Engineer: How does a nanobody grip a surface where oily side chains sit among carboxylates, which are costly to strip of water? The target is an acyl carrier protein from Bacteroidota.

Target sequence: MEIKEFIEKFAEIFDETDASTLTPETKFREIDEWSSISALGVIALADEEFDVELSGSELRQVNTIQELYNLISSK

Starting nanobody: QVQLVESGGGLVQAGGSLRLSCAASGSIDHFLIMGWYRQAPGKQRELVAVIILGRLARYADSVEGRSTISSDNAKNTVYLQLSSLKPEDTAVYYCNAKAAADPDSLELIAYWGQGTQVTVSS

Modelled complex:
Amino acid sequence: MEIKEFIEKFAEIFDETDASTLTPETKFREIDEWSSISALGVIALADEEFDVELSGSELRQVNTIQELYNLISSK
Amino acid sequence: QVQLVESGGGLVQAGGSLRLSCAASGSIDHFLIMGWYRQAPGKQRELVAVIILGRLARYADSVEGRSTISSDNAKNTVYLQLSSLKPEDTAVYYCNAKAAADPDSLELIAYWGQGTQVTVSS
């Protein structure tokens, strides 16, 4: 999966945030809609789209969408 | 504490359509993934469709283009519409739901329904 497609799927976690507002350099916790639900959505995305078990501690180690994509892809 | 109850199964003729429902009960605010799996006699259980946060749907290749998964968050219910049914779709269909272990956890726990039989006759 390429990062452009990843950004599209990542944006589906949110109600009001469009993928067009996101870039690989976006710090995902700084997205206005970001919440504890968003973090759980990222875990769910990794599990179902990539068959990757992403832990909370792993998620805390990354800040940008690019870093998140790299982490999930390396697993 | 979480119970999943499937309904909508039964006997249907090839080419027909069916709508499966799965209602979840218990603590519900943290259901992140809901979906459907199926198991035919002598086969392994396989994914049919899942929906993440009621928005992001994923389908198995075998049903893509003739299935639709949706959810009703107010009723904590997930639906699977199957059309153009084939005898090969005959299976027990299981509801699956995944939720966080607790509000501060990022660990998911999976829950399963008891299954509903779908039989497609030629």
């Amino acid at each position: 999966m390429e990062i452009k497609e990843f950004i599209e799927k990542f944006a589906e976690i949110f109600d009001e945030t469009d993928a067009s507002t996101l870039t690989p350099e976006t710090k995902f916790r700084e997205i206005d809609e970001w919440s504890s639900i968003s973090a759980l959505g990222v875990i769910a995305l990794a599990d179902e789209e990539f068959d990757v078990e992403l832990s909370g501690s792993e998620l805390r180690q990354v800040n940008t969408i690019q870093e998140l994509y790299n982490l999930i892809s390396s697993k | 504490q979480v119970q999943l109850v499937e309904s909508g199964g039964g006997l249907v003729q090839a080419g027909g359509s069916l709508r499966l429902s799965c209602a979840a009960s218990g603590s519900i605010d943290h259901f992140l993934i809901m979906g459907w799996y199926r198991q035919a006699p002598g086969k392994q259980r396989e994914l049919v469709a899942v929906i993440i946060l009621g928005r992001l749907a994923r389908y198995a290749d075998s049903v893509e283009g003739r299935s639709t998964i949706s959810s009703d968050n107010a009723k904590n219910t997930v639906y699977l519409q199957l059309s153009s049914l084939k005898p090969e779709d005959t299976a027990v269909y299981y509801c699956n739901a995944k939720a966080a272990a607790d509000p501060d956890s990022l660990e998911l726990i999976a829950y399963w329904g008891q299954g509903t039989q779908v039989t497609v006759s030629s």

Analyst: It needs to cover the nonpolar atoms while leaving the acids water or a polar partner. All structures and binding effects here are computed predictions, and none is a measurement. Numbering runs sequentially along each chain, without an antibody scheme.

Engineer: The first round substitutes L108→M in the binder's CDR3. The starting design has no reliable placement, so the leucine has no known contacts. What happens?

Analyst: Predicted affinity is essentially unchanged, and the starting design stays. M108 lies against target A44 and D47, but these contacts bring no evident advantage.

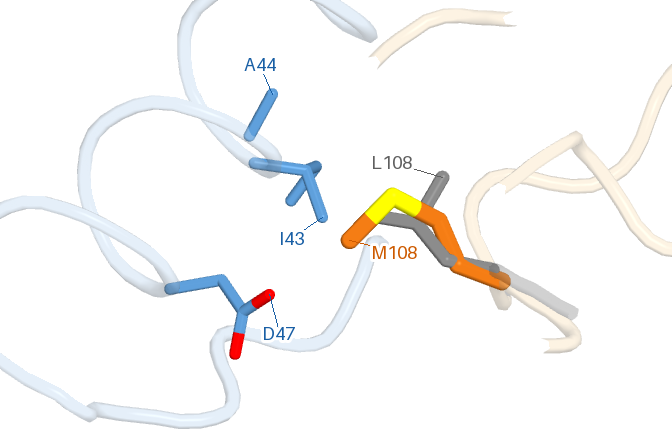
L108→M near target I43, A44 and D47, with the old side chain gray, the new one orange and target residues blue. In every panel, a dashed line is a polar contact in that particular model; some don't hold up in repeat predictions, and the text doesn't count them.

Engineer: What about R55→Y and L56→K in CDR2, with L106→N in CDR3? None of the old residues has an established partner.

Analyst: The modelled interface deteriorates. This variant also lacks a dependable pose, so contacts cannot explain the result.

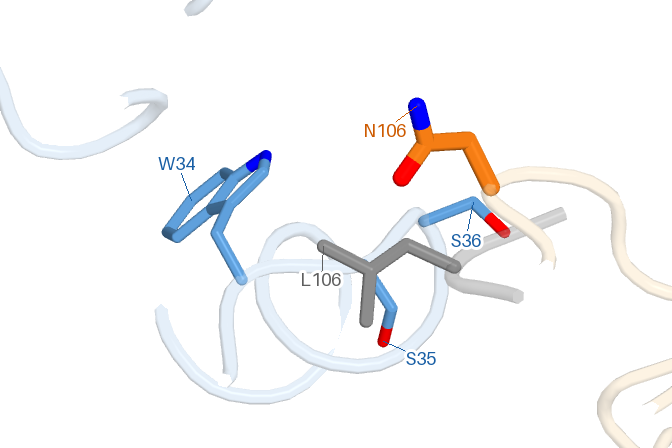
L106→N near target W34, S35 and S36, with the old binder overlaid on the new pose.

Engineer: Again from the unplaced starting design, how do L56→I, D104→E and L106→M fare?

Analyst: Together they are expected to enhance affinity, giving the best design so far. A defined pose appears: binder I56 rests against target E12, the backbone of binder E104 hydrogen-bonds to target R60, and binder M106 nestles among target A39, L40, I43 and G56. Flexible methionine plausibly suits that nonpolar patch, though no single substitution can take the credit.

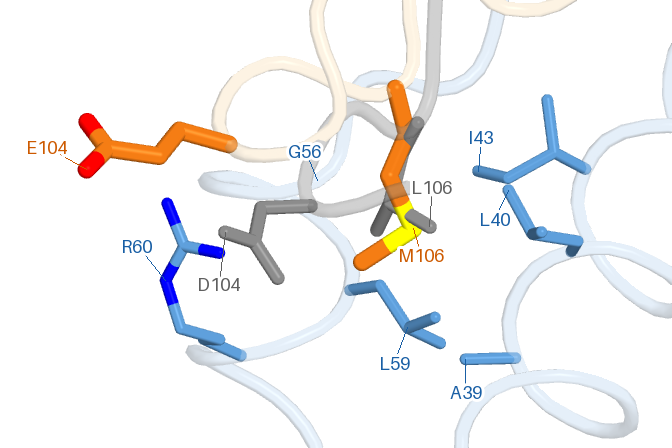
L106→M and D104→E with target A39, L40, I43, G56, L59 and R60.

Engineer: On that design, take V50→I, R55→W and L108→V. V50 contacts target E48, and L108 meets target I43 and D47. R55 hydrogen-bonds to the target backbone at E12 and I13 and forms a salt bridge with D15.

Analyst: Predicted affinity is lower, and the pose becomes uncertain. Losing arginine's polar bonds may contribute, but so may either reshaped aliphatic side chain.

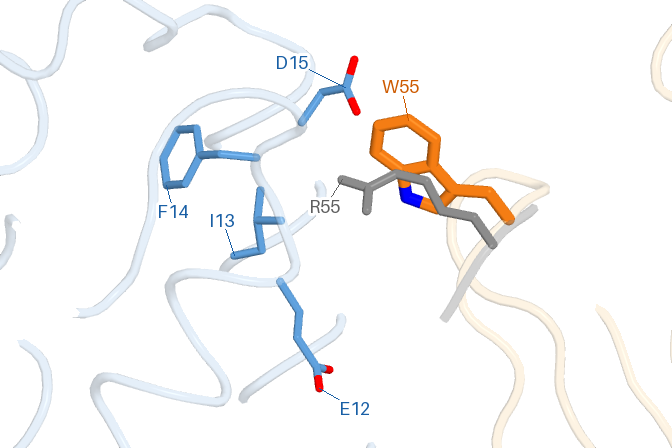
R55→W beside target E12, I13, F14 and D15.

Engineer: And R55→H alone, replacing the arginine that bonds to target E12, I13 and D15?

Analyst: The modelled interface holds about level, so arginine stays. H55 only grazes those three residues, and binder I33 loses contact with target D47. The contacts don't explain the tie, which suggests that the salt bridge is not indispensable.

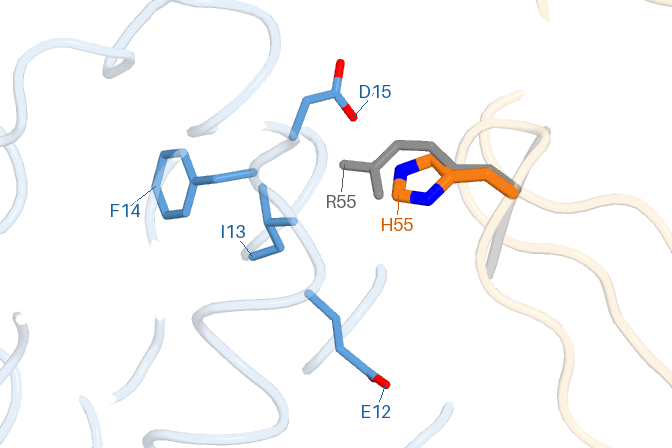
R55→H beside target E12, I13, F14 and D15.

Engineer: Binder I52, in CDR2, leans on target E48. What does I52→V do?

Analyst: It is expected to reduce affinity. Valine still reaches E48, but the backbone of binder E104 loses its hydrogen bond to target R60. Removing one carbon may loosen the fit enough to affect another loop.

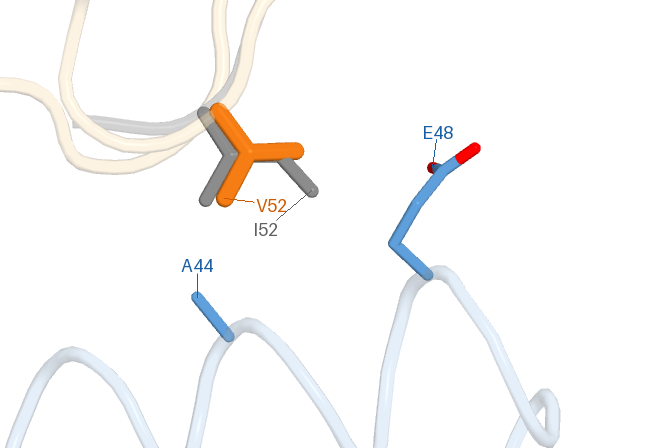
I52→V with target A44 and E48.

Engineer: Next come R55→M, R58→N and M106→W. R55 holds the target's E12 to D15 stretch, and M106 covers the patch around target I43. R58, in CDR2, forms salt bridges with target E12 and E49, though it is close to positive K9.

Analyst: The modelled interface deteriorates sharply, leaving no trustworthy placement. Two positive charges vanish opposite an acidic surface, and a rigid indole replaces a pliable chain. Either could be responsible.

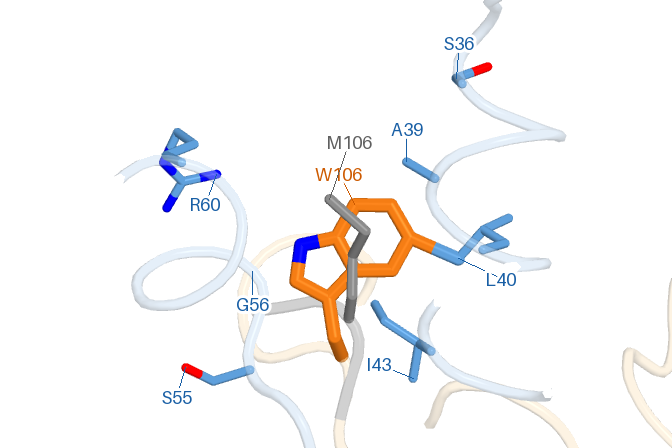
M106→W among target S36, A39, L40, I43, S55, G56 and R60.

Engineer: What of R55→G by itself, at the position bonded to the target backbone and D15?

Analyst: Predicted affinity is much lower, and the binder no longer settles into a clear pose. Since histidine is tolerated, charge alone is an unlikely explanation. Glycine removes the whole side chain and may also make CDR2 too flexible.

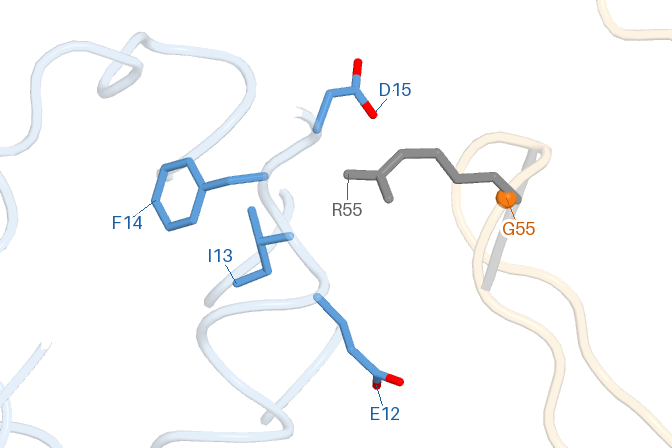
R55→G near target E12, I13, F14 and D15, with the variant overlaid on the earlier design's pose.

Engineer: In CDR1, binder L32 sits against target L40. How does L32→V compare?

Analyst: The modelled interface improves, and this becomes the best design so far. V32 keeps the L40 contact, while binder L53 gains one with target I37. The shorter side chain may let the neighboring loop settle closer.

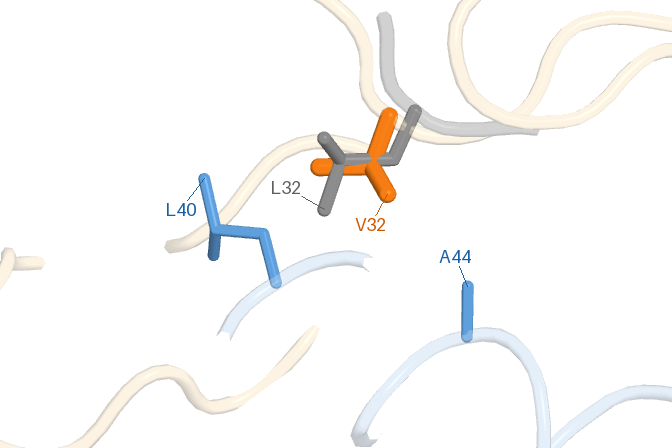
L32→V with target L40 and A44.

Engineer: With V32 in place, what does L108→M do? The leucine contacts target I43 and D47.

Analyst: Here predicted affinity is lower. M108 shifts to target A44. Binder H30, I52 and A100 gain contacts with target I37, A44 and L40 respectively, and binder E107 moves away from the like charge of target E53. Those apparent gains seem not to repay the loss of leucine's fit.

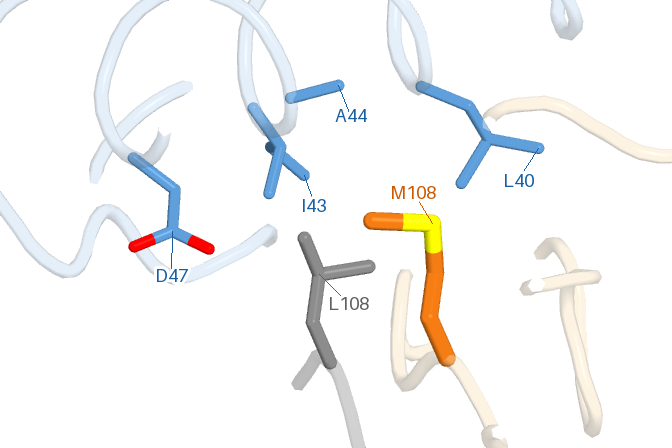
L108→M with target L40, I43, A44 and D47.

Engineer: Binder I56 rests on target E12. What follows from I56→K?

Analyst: It is expected to reduce affinity substantially. K56 forms salt bridges with target E12 and E49 and touches L45, while binder I52 and L108 gain contact with target A44. However, binder R58 loses its bridge to E12, and binder E104 and S105 lose their backbone hydrogen bonds to target R60 and G56. Lysine probably competes with R58 and shifts the whole binder.

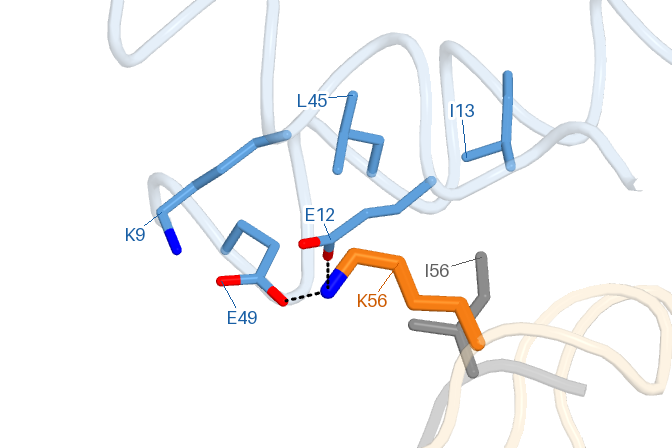
I56→K with target K9, E12, I13, L45 and E49.

Engineer: Binder E107, in CDR3, lies close to another acid, target E53. What about E107→I?

Analyst: Predicted affinity is higher, so I107 joins the best design so far. It lies against E53. The likely benefit is relief of charge repulsion, along with a nonpolar contact, which glutamate's methylene groups can offer.

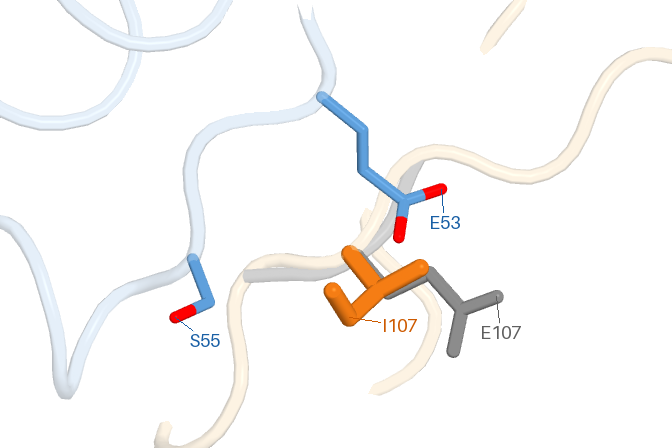
E107→I with target E53 and S55.

Engineer: Now that I107 is next door, how does L108→M fare? Leucine still meets target I43 and D47.

Analyst: The modelled interface deteriorates markedly. M108 merely brushes I43, suggesting that its unbranched chain fills this spot less well than leucine.

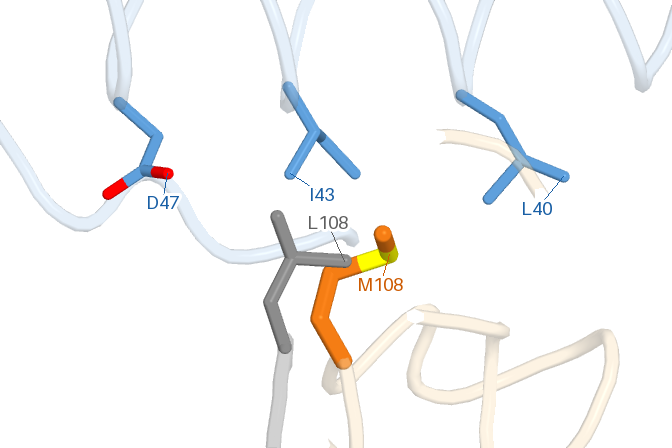
L108→M with target L40, I43 and D47.

Engineer: And V32→Y, where the binder's valine contacts target L40?

Analyst: Predicted affinity falls steeply, and the placement becomes unreliable. With valine favored over leucine and tyrosine faring badly, space here appears limited.

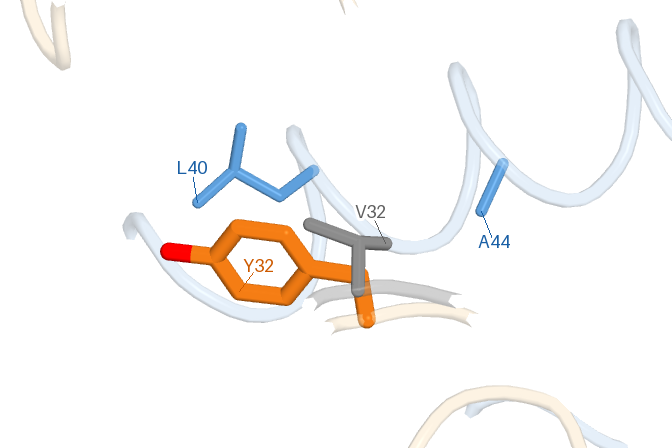
V32→Y with target L40 and A44.

Engineer: Binder H30, in CDR1, has no persistent target contact. What does H30→S do?

Analyst: It is expected to enhance affinity, and the variant becomes the best design so far. Serine has no lasting partner either, so the contacts don't account for the gain. An effect on loop shape is possible.

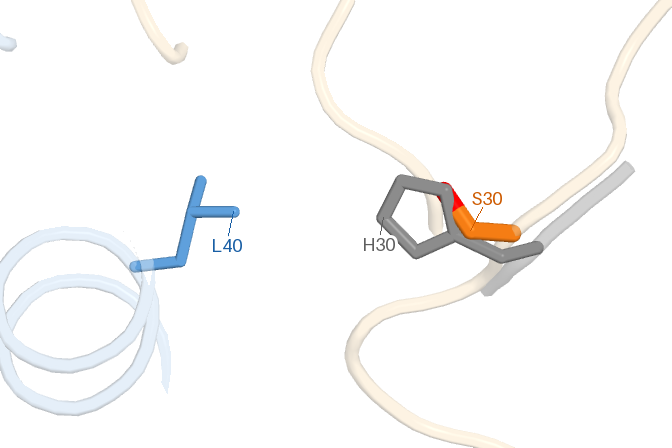
H30→S with target L40.

Engineer: With S30 carried forward, take L108→M, again replacing the leucine against target I43 and D47.

Analyst: Predicted affinity is far lower. Methionine hardly reaches I43. Binder I33 and I107 lose contact with target D47 and E53, and binder R55 loses a hydrogen bond to the backbone of target F14. Leucine seems to help seat all three loops.

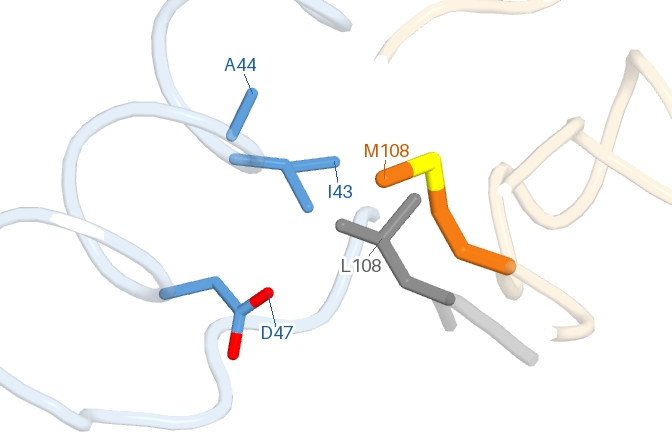
L108→M with target I43, A44 and D47.

Engineer: Binder R55 bonds to the target backbone at E12, I13 and F14 and pairs with D15. How about R55→L?

Analyst: The modelled interface deteriorates. L55 makes only a glancing contact with D15. Unlike arginine or histidine, its side chain cannot hydrogen-bond, which may matter beside this polar stretch, although histidine makes little contact too.

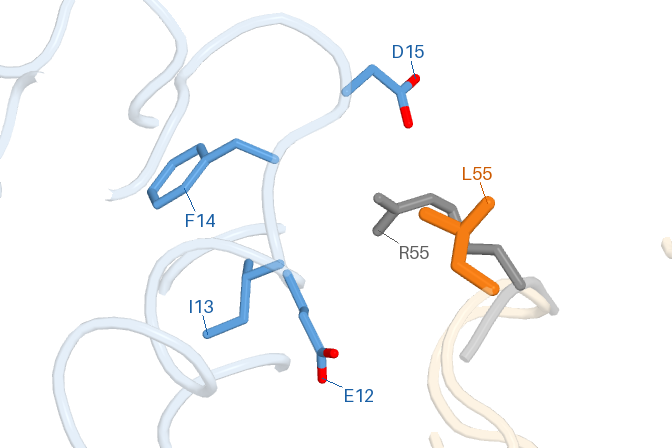
R55→L beside target E12, I13, F14 and D15.

Engineer: Consider I33→T in CDR1 with L108→M and I109→V in CDR3. I33 contacts target A44, D47 and E48, L108 meets target I43 and D47, and I109 has no regular partner.

Analyst: The combination is expected to reduce affinity greatly. T33 only skims target A44, M108 just reaches target L40, and V109 remains unengaged. Binder I52, L53 and R55 gain contacts with target A44, I13 and F14, but binder L53, S105 and I107 lose their holds on target I37, G56 and E53. L108→M alone already costs heavily, so the other substitutions cannot be judged.

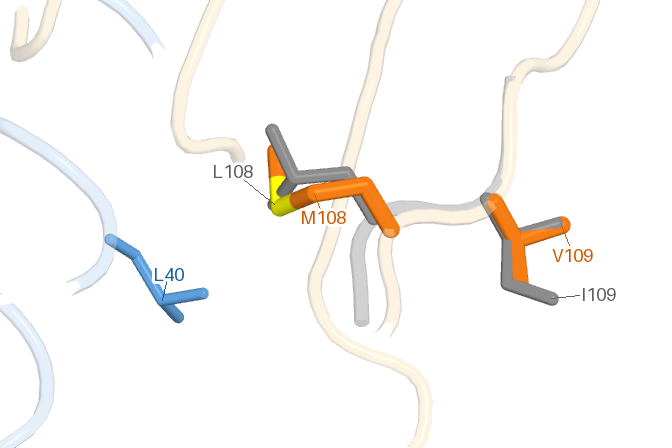
L108→M and I109→V with target L40, with the old binder overlaid on the new pose.

Engineer: Binder L53, in CDR2, lies over target I37 and G41. What comes of L53→W?

Analyst: Predicted affinity is much lower, and no convincing pose remains. Glycine lets a partner approach the target helix closely, and tryptophan is probably too bulky for that approach.

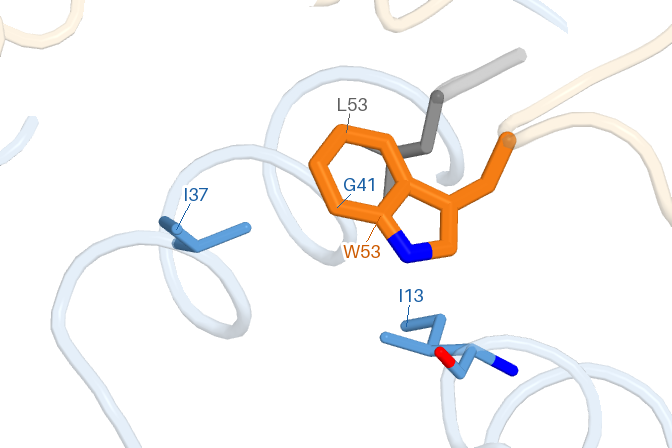
L53→W with target I13, I37 and G41.

Engineer: Which design is best overall?

Analyst: The one carrying H30→S, L32→V, L56→I, D104→E, L106→M and E107→I. Its modelled interface is confidently placed and greatly improved over the start.

Final nanobody: QVQLVESGGGLVQAGGSLRLSCAASGSIDSFVIMGWYRQAPGKQRELVAVIILGRIARYADSVEGRSTISSDNAKNTVYLQLSSLKPEDTAVYYCNAKAAADPESMILIAYWGQGTQVTVSS

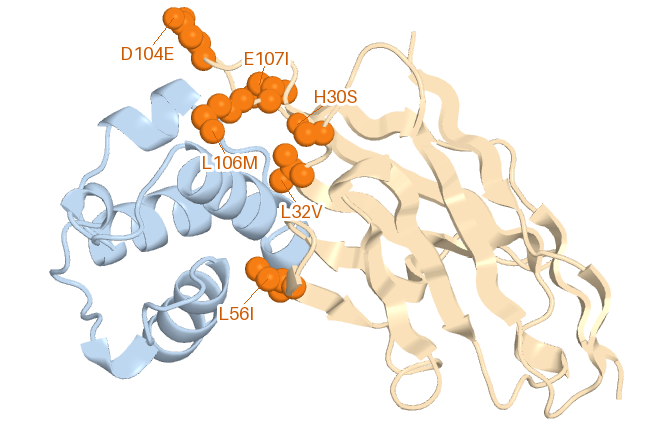
The final complex, with the target pale blue, the binder pale orange and side chains that differ from the start as orange spheres.

Engineer: So what does this target want from a binder?

Analyst: The predictions favor closely fitted aliphatic side chains over the target helix from I37 to E48. On the binder, that means compact valine at 32, leucine at 53 and 108, and isoleucine at 52. Binder I33, V50 and M106 complete this surface, though none is tested alone.

Around it, binder R58 pairs with target E12 and E49, and binder K98 with target D47 and E48, while the binder backbone at 104 and 105 bonds to target R60 and G56. Binder position 55 favors arginine or histidine, 56 and 107 suit isoleucine, and 30 prefers serine to histidine for unclear reasons.

The predictions argue against large aromatics at binder positions 32 and 53, glycine or leucine at 55, glutamate at 107 and methionine at 108. They also disfavor lysine at 56: even on this acidic target, a new salt bridge can come at the expense of bonds already in place.